Student: The target is a Rad60/SUMO-like domain-containing protein from Brassiceae, possibly just one domain of it: MMRSKRCRAPQEKITLKVTNLEDEGKDVYEIGVHVHLERLMLDYCQRRNLDYTTLSFIFNGTFIRPLQTPAQLMMENDDIIDTVMDQGSAGTNEGTA

The starting design is a 90-residue minibinder: SEYAYAIDAGNNRELRVAGLKSGRLVVFLYPKGGKRHRIAASMRENFRRLAEVLGISLEELERMTAEEFRRFVENPEFMEKHRIRRLPVQ

Predicted complex (target, then binder):
Amino acid sequence: MMRSKRCRAPQEKITLKVTNLEDEGKDVYEIGVHVHLERLMLDYCQRRNLDYTTLSFIFNGTFIRPLQTPAQLMMENDDIIDTVMDQGSAGTNEGTA
Amino acid sequence: SEYAYAIDAGNNRELRVAGLKSGRLVVFLYPKGGKRHRIAASMRENFRRLAEVLGISLEELERMTAEEFRRFVENPEFMEKHRIRRLPVQ
Repeated sequence: MMRSKRCRAPQEKITLKVTNLEDEGKDVYEIGVHVHLERLMLDYCQRRNLDYTTLSFIFNGTFIRPLQTPAQLMMENDDIIDTVMDQGSAGTNEGTA
Repeated sequence: SEYAYAIDAGNNRELRVAGLKSGRLVVFLYPKGGKRHRIAASMRENFRRLAEVLGISLEELERMTAEEFRRFVENPEFMEKHRIRRLPVQ
């Protein structure tokens, strides 16, 4: 008895692009659609030498929570995640540009 | 959860404004119609456009905290005048 049906791993992956508001370049990631986005978020911070606690990740106008997955957010290939640095005090908005 | 706002920016576009936990504002430009991807523009350009739409100076907007912005826009007459709506955020 073969078990090959349904053995397509739910390892479906999509390509996501992560950008910040200061440049128009995009970092490209592949991630499983059921993988917590925290993995991507931490990898982005490590690659960019950024402090994870000072960054917010935004998709479709909503902050991404670390335990959400691409599938839960209905993300598709080539979707864009925006990042913003969340440091400094209120009243210094221009510093983020 | 922070409230987010959408403000009509003309040309079938809207500005979406959200407050960060630090109290700072971020402003994005989006096509209307439920599109998921922002229009490429610098934060400075987005702030300038928002200030223009709301009829305030860029300097004043740049100094606002997210809480001050919320109080500023959370006025029924002001929201109707400027076509501001609340976005339900998760």

What does the site look like?

Tutor: The target's strands supply Ser56, Ile58, Asp82, Val84 and Met85. Its loops add Leu21, the stretch from Phe59 to Arg65, and acidic residues including Glu76, Asp79 and Asp86. Every verdict on binding comes from a predicted interface, so structures and outcomes alike are computed, not measured.

Student: In the binder's loops, Ser22 hydrogen-bonds to target Asp86, while Arg36 touches target Phe59 and Asn60 and forms salt bridges with Glu76 and Asp79. With S22N and R36K, should we expect improvement?

Tutor: No, expect no meaningful change, so the parent sequence stays. Asn22 adds hydrogen bonds to the target backbone at Met85 and Ala90, while Lys36 loses both salt bridges and bonds to target Met74's backbone. Gains and losses may cancel.

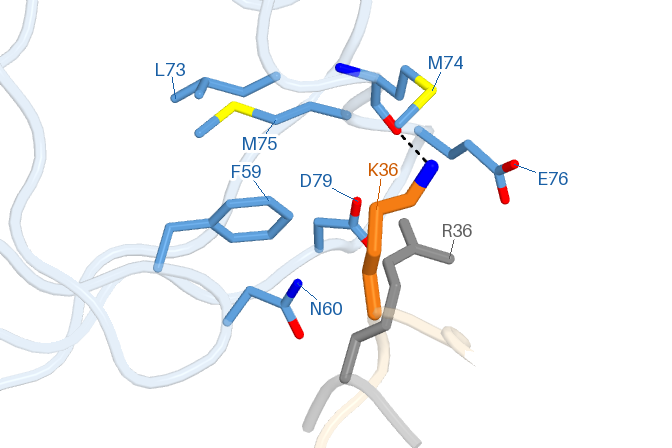
R36K near target Phe59, Asn60, Glu76 and Asp79, with the old side chain gray, the new one orange and target residues blue. The close-ups each come from a single predicted structure, whose polar contacts are dashed; the discussion ignores those that don't recur across predictions.

Student: Binder loop residue Lys21 makes a backbone hydrogen bond to target Asp86, and Gly23, in the binder's third strand, grazes target Ala90. Do K21N and G23I improve affinity?

Tutor: No, predicted affinity drops sharply, and both are discarded. The candidate has no reliable placement on the target. Isoleucine may not fit where glycine did, but either edit could be responsible.

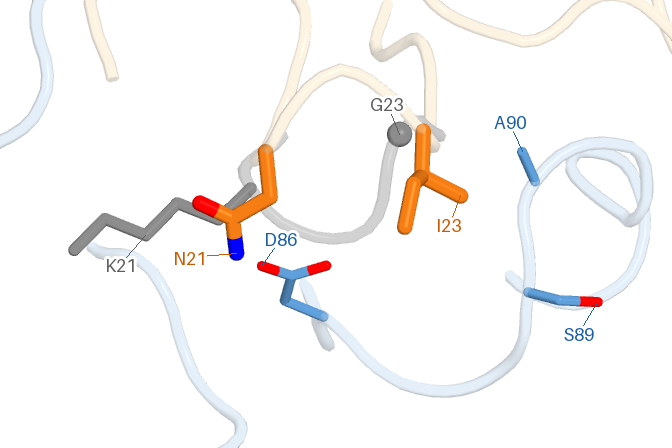
K21N and G23I laid onto the parent's pose, near target Asp86, Ser89 and Ala90.

Student: Ala18, in the binder's second strand, has no consistent contact, and Ser22 bonds to target Asp86. Does a candidate with A18L and S22D retain less affinity than the parent sequence?

Tutor: No, it is predicted to hold more, and becomes the parent sequence. The pose shifts, and Leu18 nestles against target Ile58, Gly61, Thr62 and Phe63, plausibly burying hydrophobic surface. Asp22 bonds to target Gln87's backbone, though it sits near the similarly charged Asp86. The two contributions cannot be separated here.

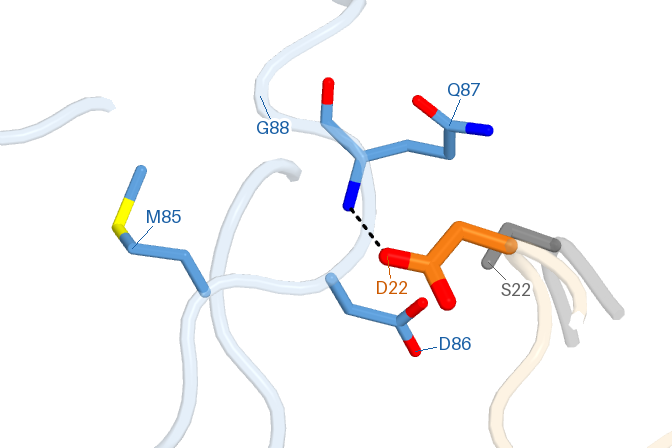
S22D beside target Met85, Asp86, Gln87 and Gly88.

Student: Binder Lys21 now also rests against target Asp86, and loop residue Pro88 skims target Thr62. Would K21R with P88A hold the target more firmly?

Tutor: No, about as firmly in the prediction, so neither is kept. Arg21 adds a salt bridge to target Asp86 and bonds to the backbone of Leu55 and Asp86, while Ala88 stays peripheral. The contacts don't explain the lack of gain.

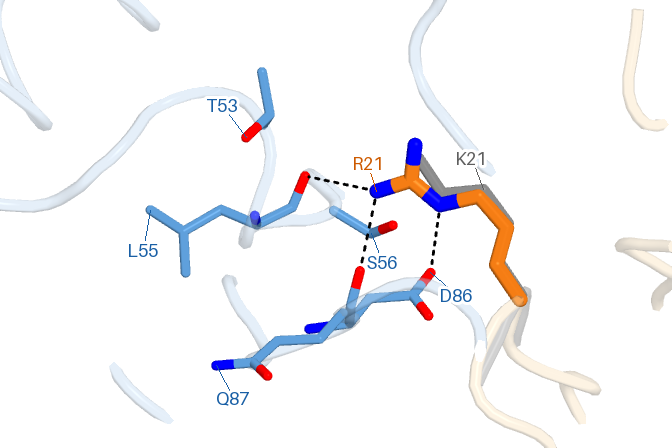
K21R near target Leu55, Ser56 and Asp86.

Student: Binder Lys21 still meets target Asp86, and the terminal Gln90 lies against target Arg65. Should we expect K21H and Q90D to help?

Tutor: No, expect a decline, and the parent sequence stands. His21 bonds to target Asp86 and touches Gly88 and Ser89, while Asp90 forms a salt bridge with target Arg65. These look favorable, so the cause is unclear.

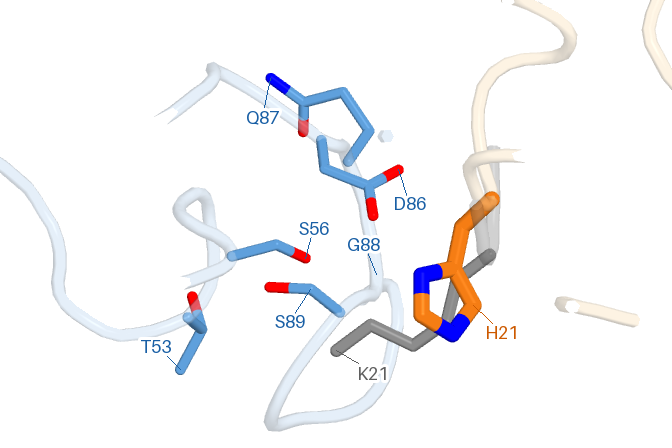
K21H near target Asp86, Gly88 and Ser89.

Student: Binder Leu18 covers the target patch around Ile58 and Phe63, and Lys21 contacts target Asp86. Does affinity improve with L18S and K21R?

Tutor: No, modelled affinity drops, so both are set aside. Arg21 bridges to target Asp86. Ser18 bonds to target Gly61's backbone and still touches Phe63, but leaves Ile58 and Thr62. Since K21R was tolerated earlier, lost hydrophobic contact is the likelier cause.

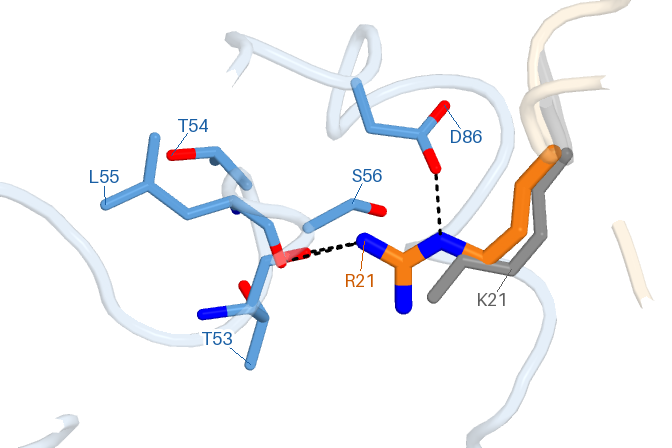
K21R with target Thr53, Leu55, Ser56 and Asp86.

Student: Arg24, in the binder's third strand, hydrogen-bonds to target Met85's backbone. Does R24I retain less affinity?

Tutor: Yes, far less by prediction, and it is dropped. No dependable bound arrangement emerges. Isoleucine's side chain cannot donate that bond and has no positive charge for this acidic surface, so the arginine may be an anchor.

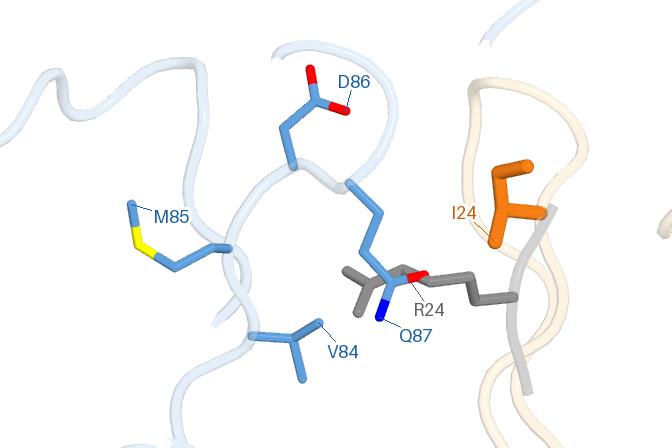
R24I near target Val84, Met85, Asp86 and Gln87.

Student: Binder loop residue Glu2 touches target Phe63 and lies near Asp86, the partner of binder Lys21. Would E2R with K21R grip more firmly?

Tutor: Yes, a firmer grip is predicted, and both enter the parent sequence. Arg2 hydrogen-bonds to target Ser56 and still touches Phe63, while Arg21 forms a salt bridge with target Asp86. Replacing repulsion with attraction probably helps. The earlier K21R candidates brought no gain, which points to E2R or the combination.

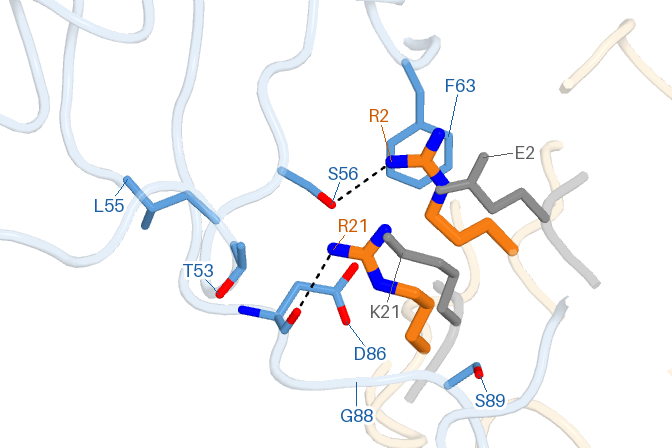
K21R and E2R around target Ser56, Phe63 and Asp86.

Student: Binder Arg2 meets target Ser56 and Phe63, and Pro88 now has a backbone hydrogen bond to target Thr62. Should R2I and P88R improve the binder?

Tutor: No, expect a decline; neither carries forward. Ile2 retains target Phe63 but loses Ser56, and Arg88 only brushes target Thr62. Either lost hydrogen bond could matter, as could the charge at position 2.

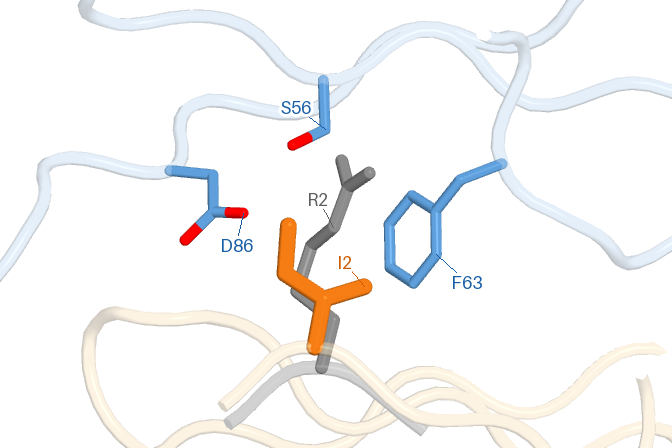
R2I near target Ser56, Phe63 and Asp86.

Student: Binder Arg2 bonds to target Ser56, and Arg21 pairs with target Asp86. Do R2I and R21K raise affinity?

Tutor: No, computed affinity falls, so both arginines stay. Ile2 again loses its hydrogen bond, and Lys21 lacks the salt bridge. Both R2I candidates decline, suggesting that hydrophobic contact is a poor substitute there, though neither isolates the edit.

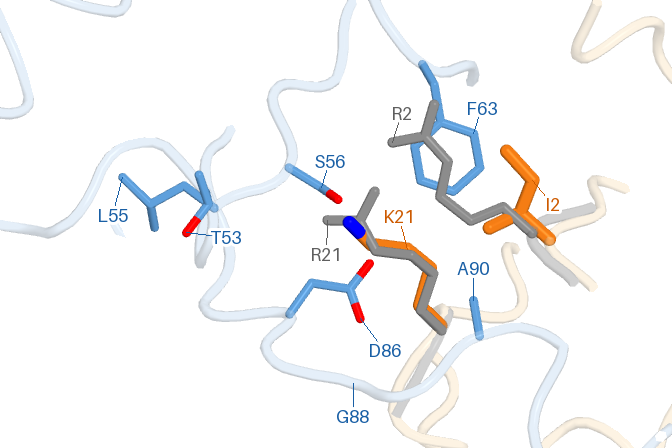
R21K and R2I around target Ser56, Phe63 and Asp86.

Student: Phe28, in the binder's third strand, presses against target Leu21, Ile58 and Asp82. Does F28L retain less affinity?

Tutor: No, it is predicted to hold more, and joins the parent sequence. Leu28 touches only target Leu21, while binder Arg38 regains close contact with target Asp82, and binder Asp22 with target Gln87. A smaller hydrophobic side chain may let its neighbors settle better.

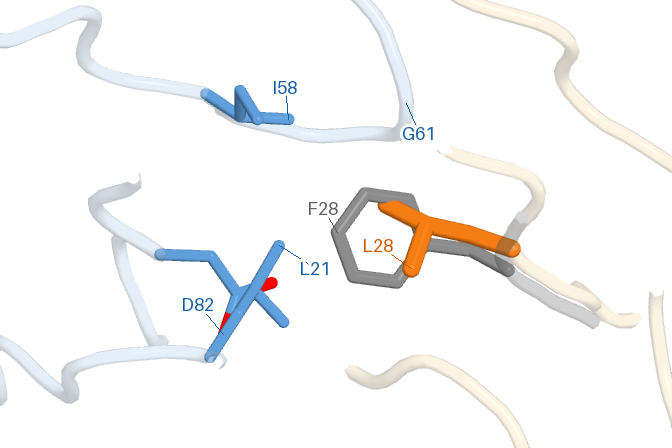
F28L among target Leu21, Ile58, Gly61 and Asp82.

Student: In the binder's second strand, Arg16 bonds to target Asn60's backbone and touches Gly61, while Leu18 covers target Ile58 and Phe63. Would R16N with L18S hold on more firmly?

Tutor: No, far less firmly in the prediction, so both are rejected. Asn16 keeps only target Gly61, and Ser18 only target Phe63. Both shorter side chains probably fail to reach their other partners.

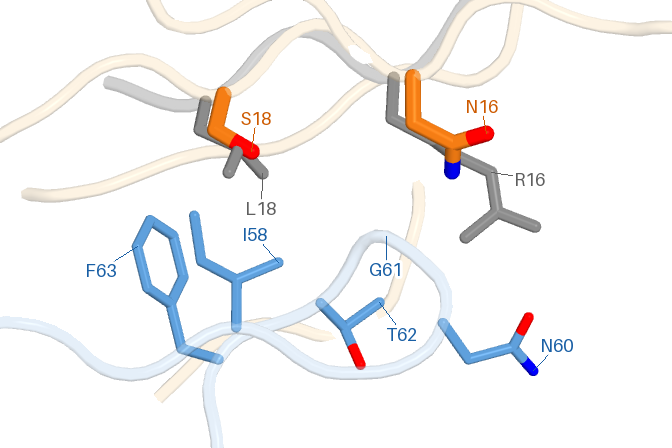
L18S and R16N near target Ile58, Asn60, Gly61 and Phe63.

Student: And if R16L alone replaces the binder arginine at target Asn60 and Gly61, should we expect improvement?

Tutor: No, expect a large decline; Arg16 stays. Leu16 touches target Gly61 without bonding to Asn60, and binder Pro88 loses its bond to target Thr62. Both replacements suggest that position 16 needs a long, positive hydrogen-bond donor.

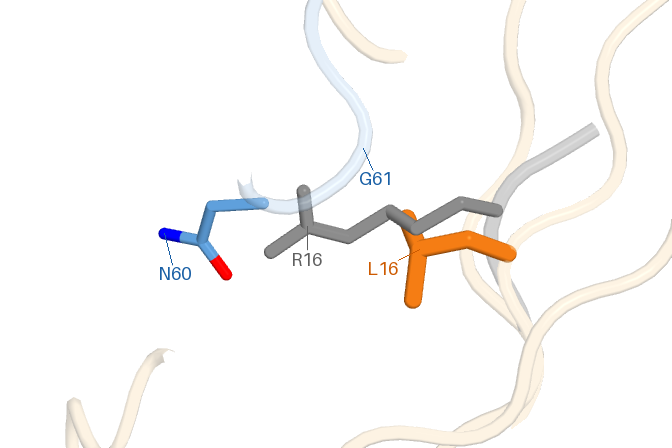
R16L beside target Asn60 and Gly61.

Student: Ala4, in the binder's first strand, grazes target Gly61 and Thr62, while binder Asp22 lies against target Asp86 and Gln87. Do A4S and D22L improve affinity?

Tutor: No, predicted affinity drops, and neither is adopted. Ser4 hardly meets the target, and Leu22 keeps both partners without the charge repulsion. However, binder Arg21 loses its bond to target Leu55, and Pro88 its bond to target Thr62, so the cost may be indirect.

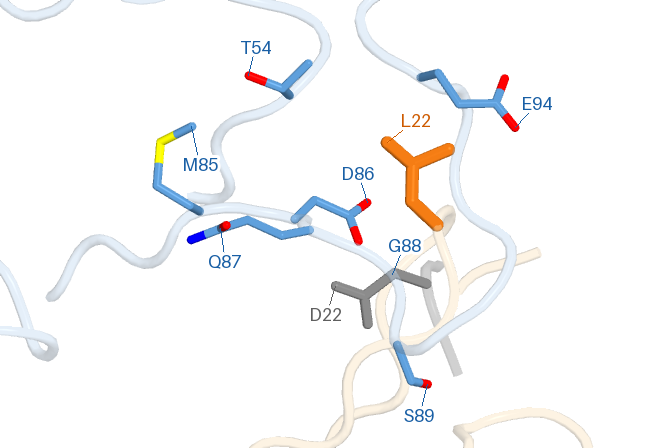
D22L near target Met85, Asp86, Gln87 and Gly88.

Student: Binder Ala4 only skims target Gly61 and Thr62, as Gln90 now does target Arg65. Does a candidate with A4N and Q90W retain less affinity?

Tutor: No, about the same is predicted, leaving the parent sequence unchanged. Asn4 bonds to target Gly61's backbone and Trp90 leans on target Arg65. Binder Pro88 loses its backbone bond, perhaps offsetting those gains.

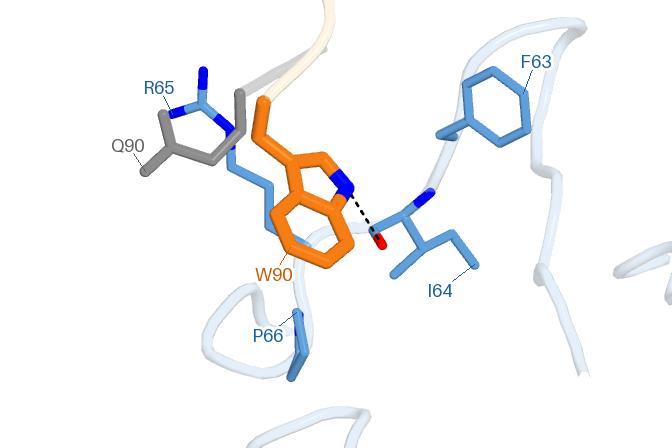
Q90W near target Phe63, Ile64, Arg65 and Pro66.

Student: In the binder's loops, Lys35 brushes target Asn60 and Val89 rests on target Phe63. Would K35R with V89F hold more firmly?

Tutor: No, the modelled hold is about as firm, and neither is kept. Arg35 remains marginal. Phe89 still meets target Phe63 and adds a backbone bond to Arg65, while binder Pro88 loses its own, possibly an even trade.

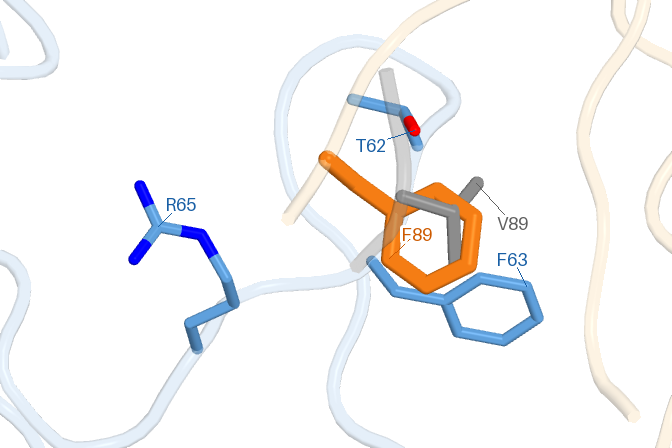
V89F beside target Thr62, Phe63 and Arg65.

Student: Which design is best overall?

Tutor: The one carrying E2R, A18L, K21R, S22D and F28L, predicted to be far better than the start, with a confidently modelled interface: SRYAYAIDAGNNRELRVLGLRDGRLVVLLYPKGGKRHRIAASMRENFRRLAEVLGISLEELERMTAEEFRRFVENPEFMEKHRIRRLPVQ

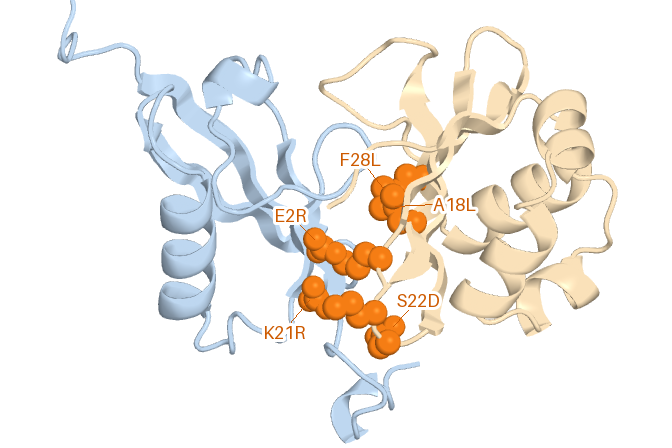
The final complex, with the target pale blue, the binder pale orange and side chains that differ from the start as orange spheres.

Student: What does this target want from a binder?

Tutor: The predictions favor a hydrophobic center bordered by arginines. Binder Leu18 and Leu20 cover target Ile58, Phe63 and Val84, and leucine is preferred to phenylalanine at binder position 28, opposite target Leu21.

Binder Arg16 and Arg24, which bond to the target backbone at Asn60 and Met85, have the clearest support. Arg2 and Arg21, reaching target Ser56 and Asp86, are favored through paired edits, as is Asp22. Binder Arg36 and Arg38 pair with target Asp79 and Asp82, although lysine appears tolerated at 36.

The predictions disfavor hydrophobic replacements at binder positions 16 and 24, and probably at 2, along with serine at 18 and the K21N and G23I combination. Extra contacts at the edges, around binder positions 4, 89 and 90, bring no expected gain.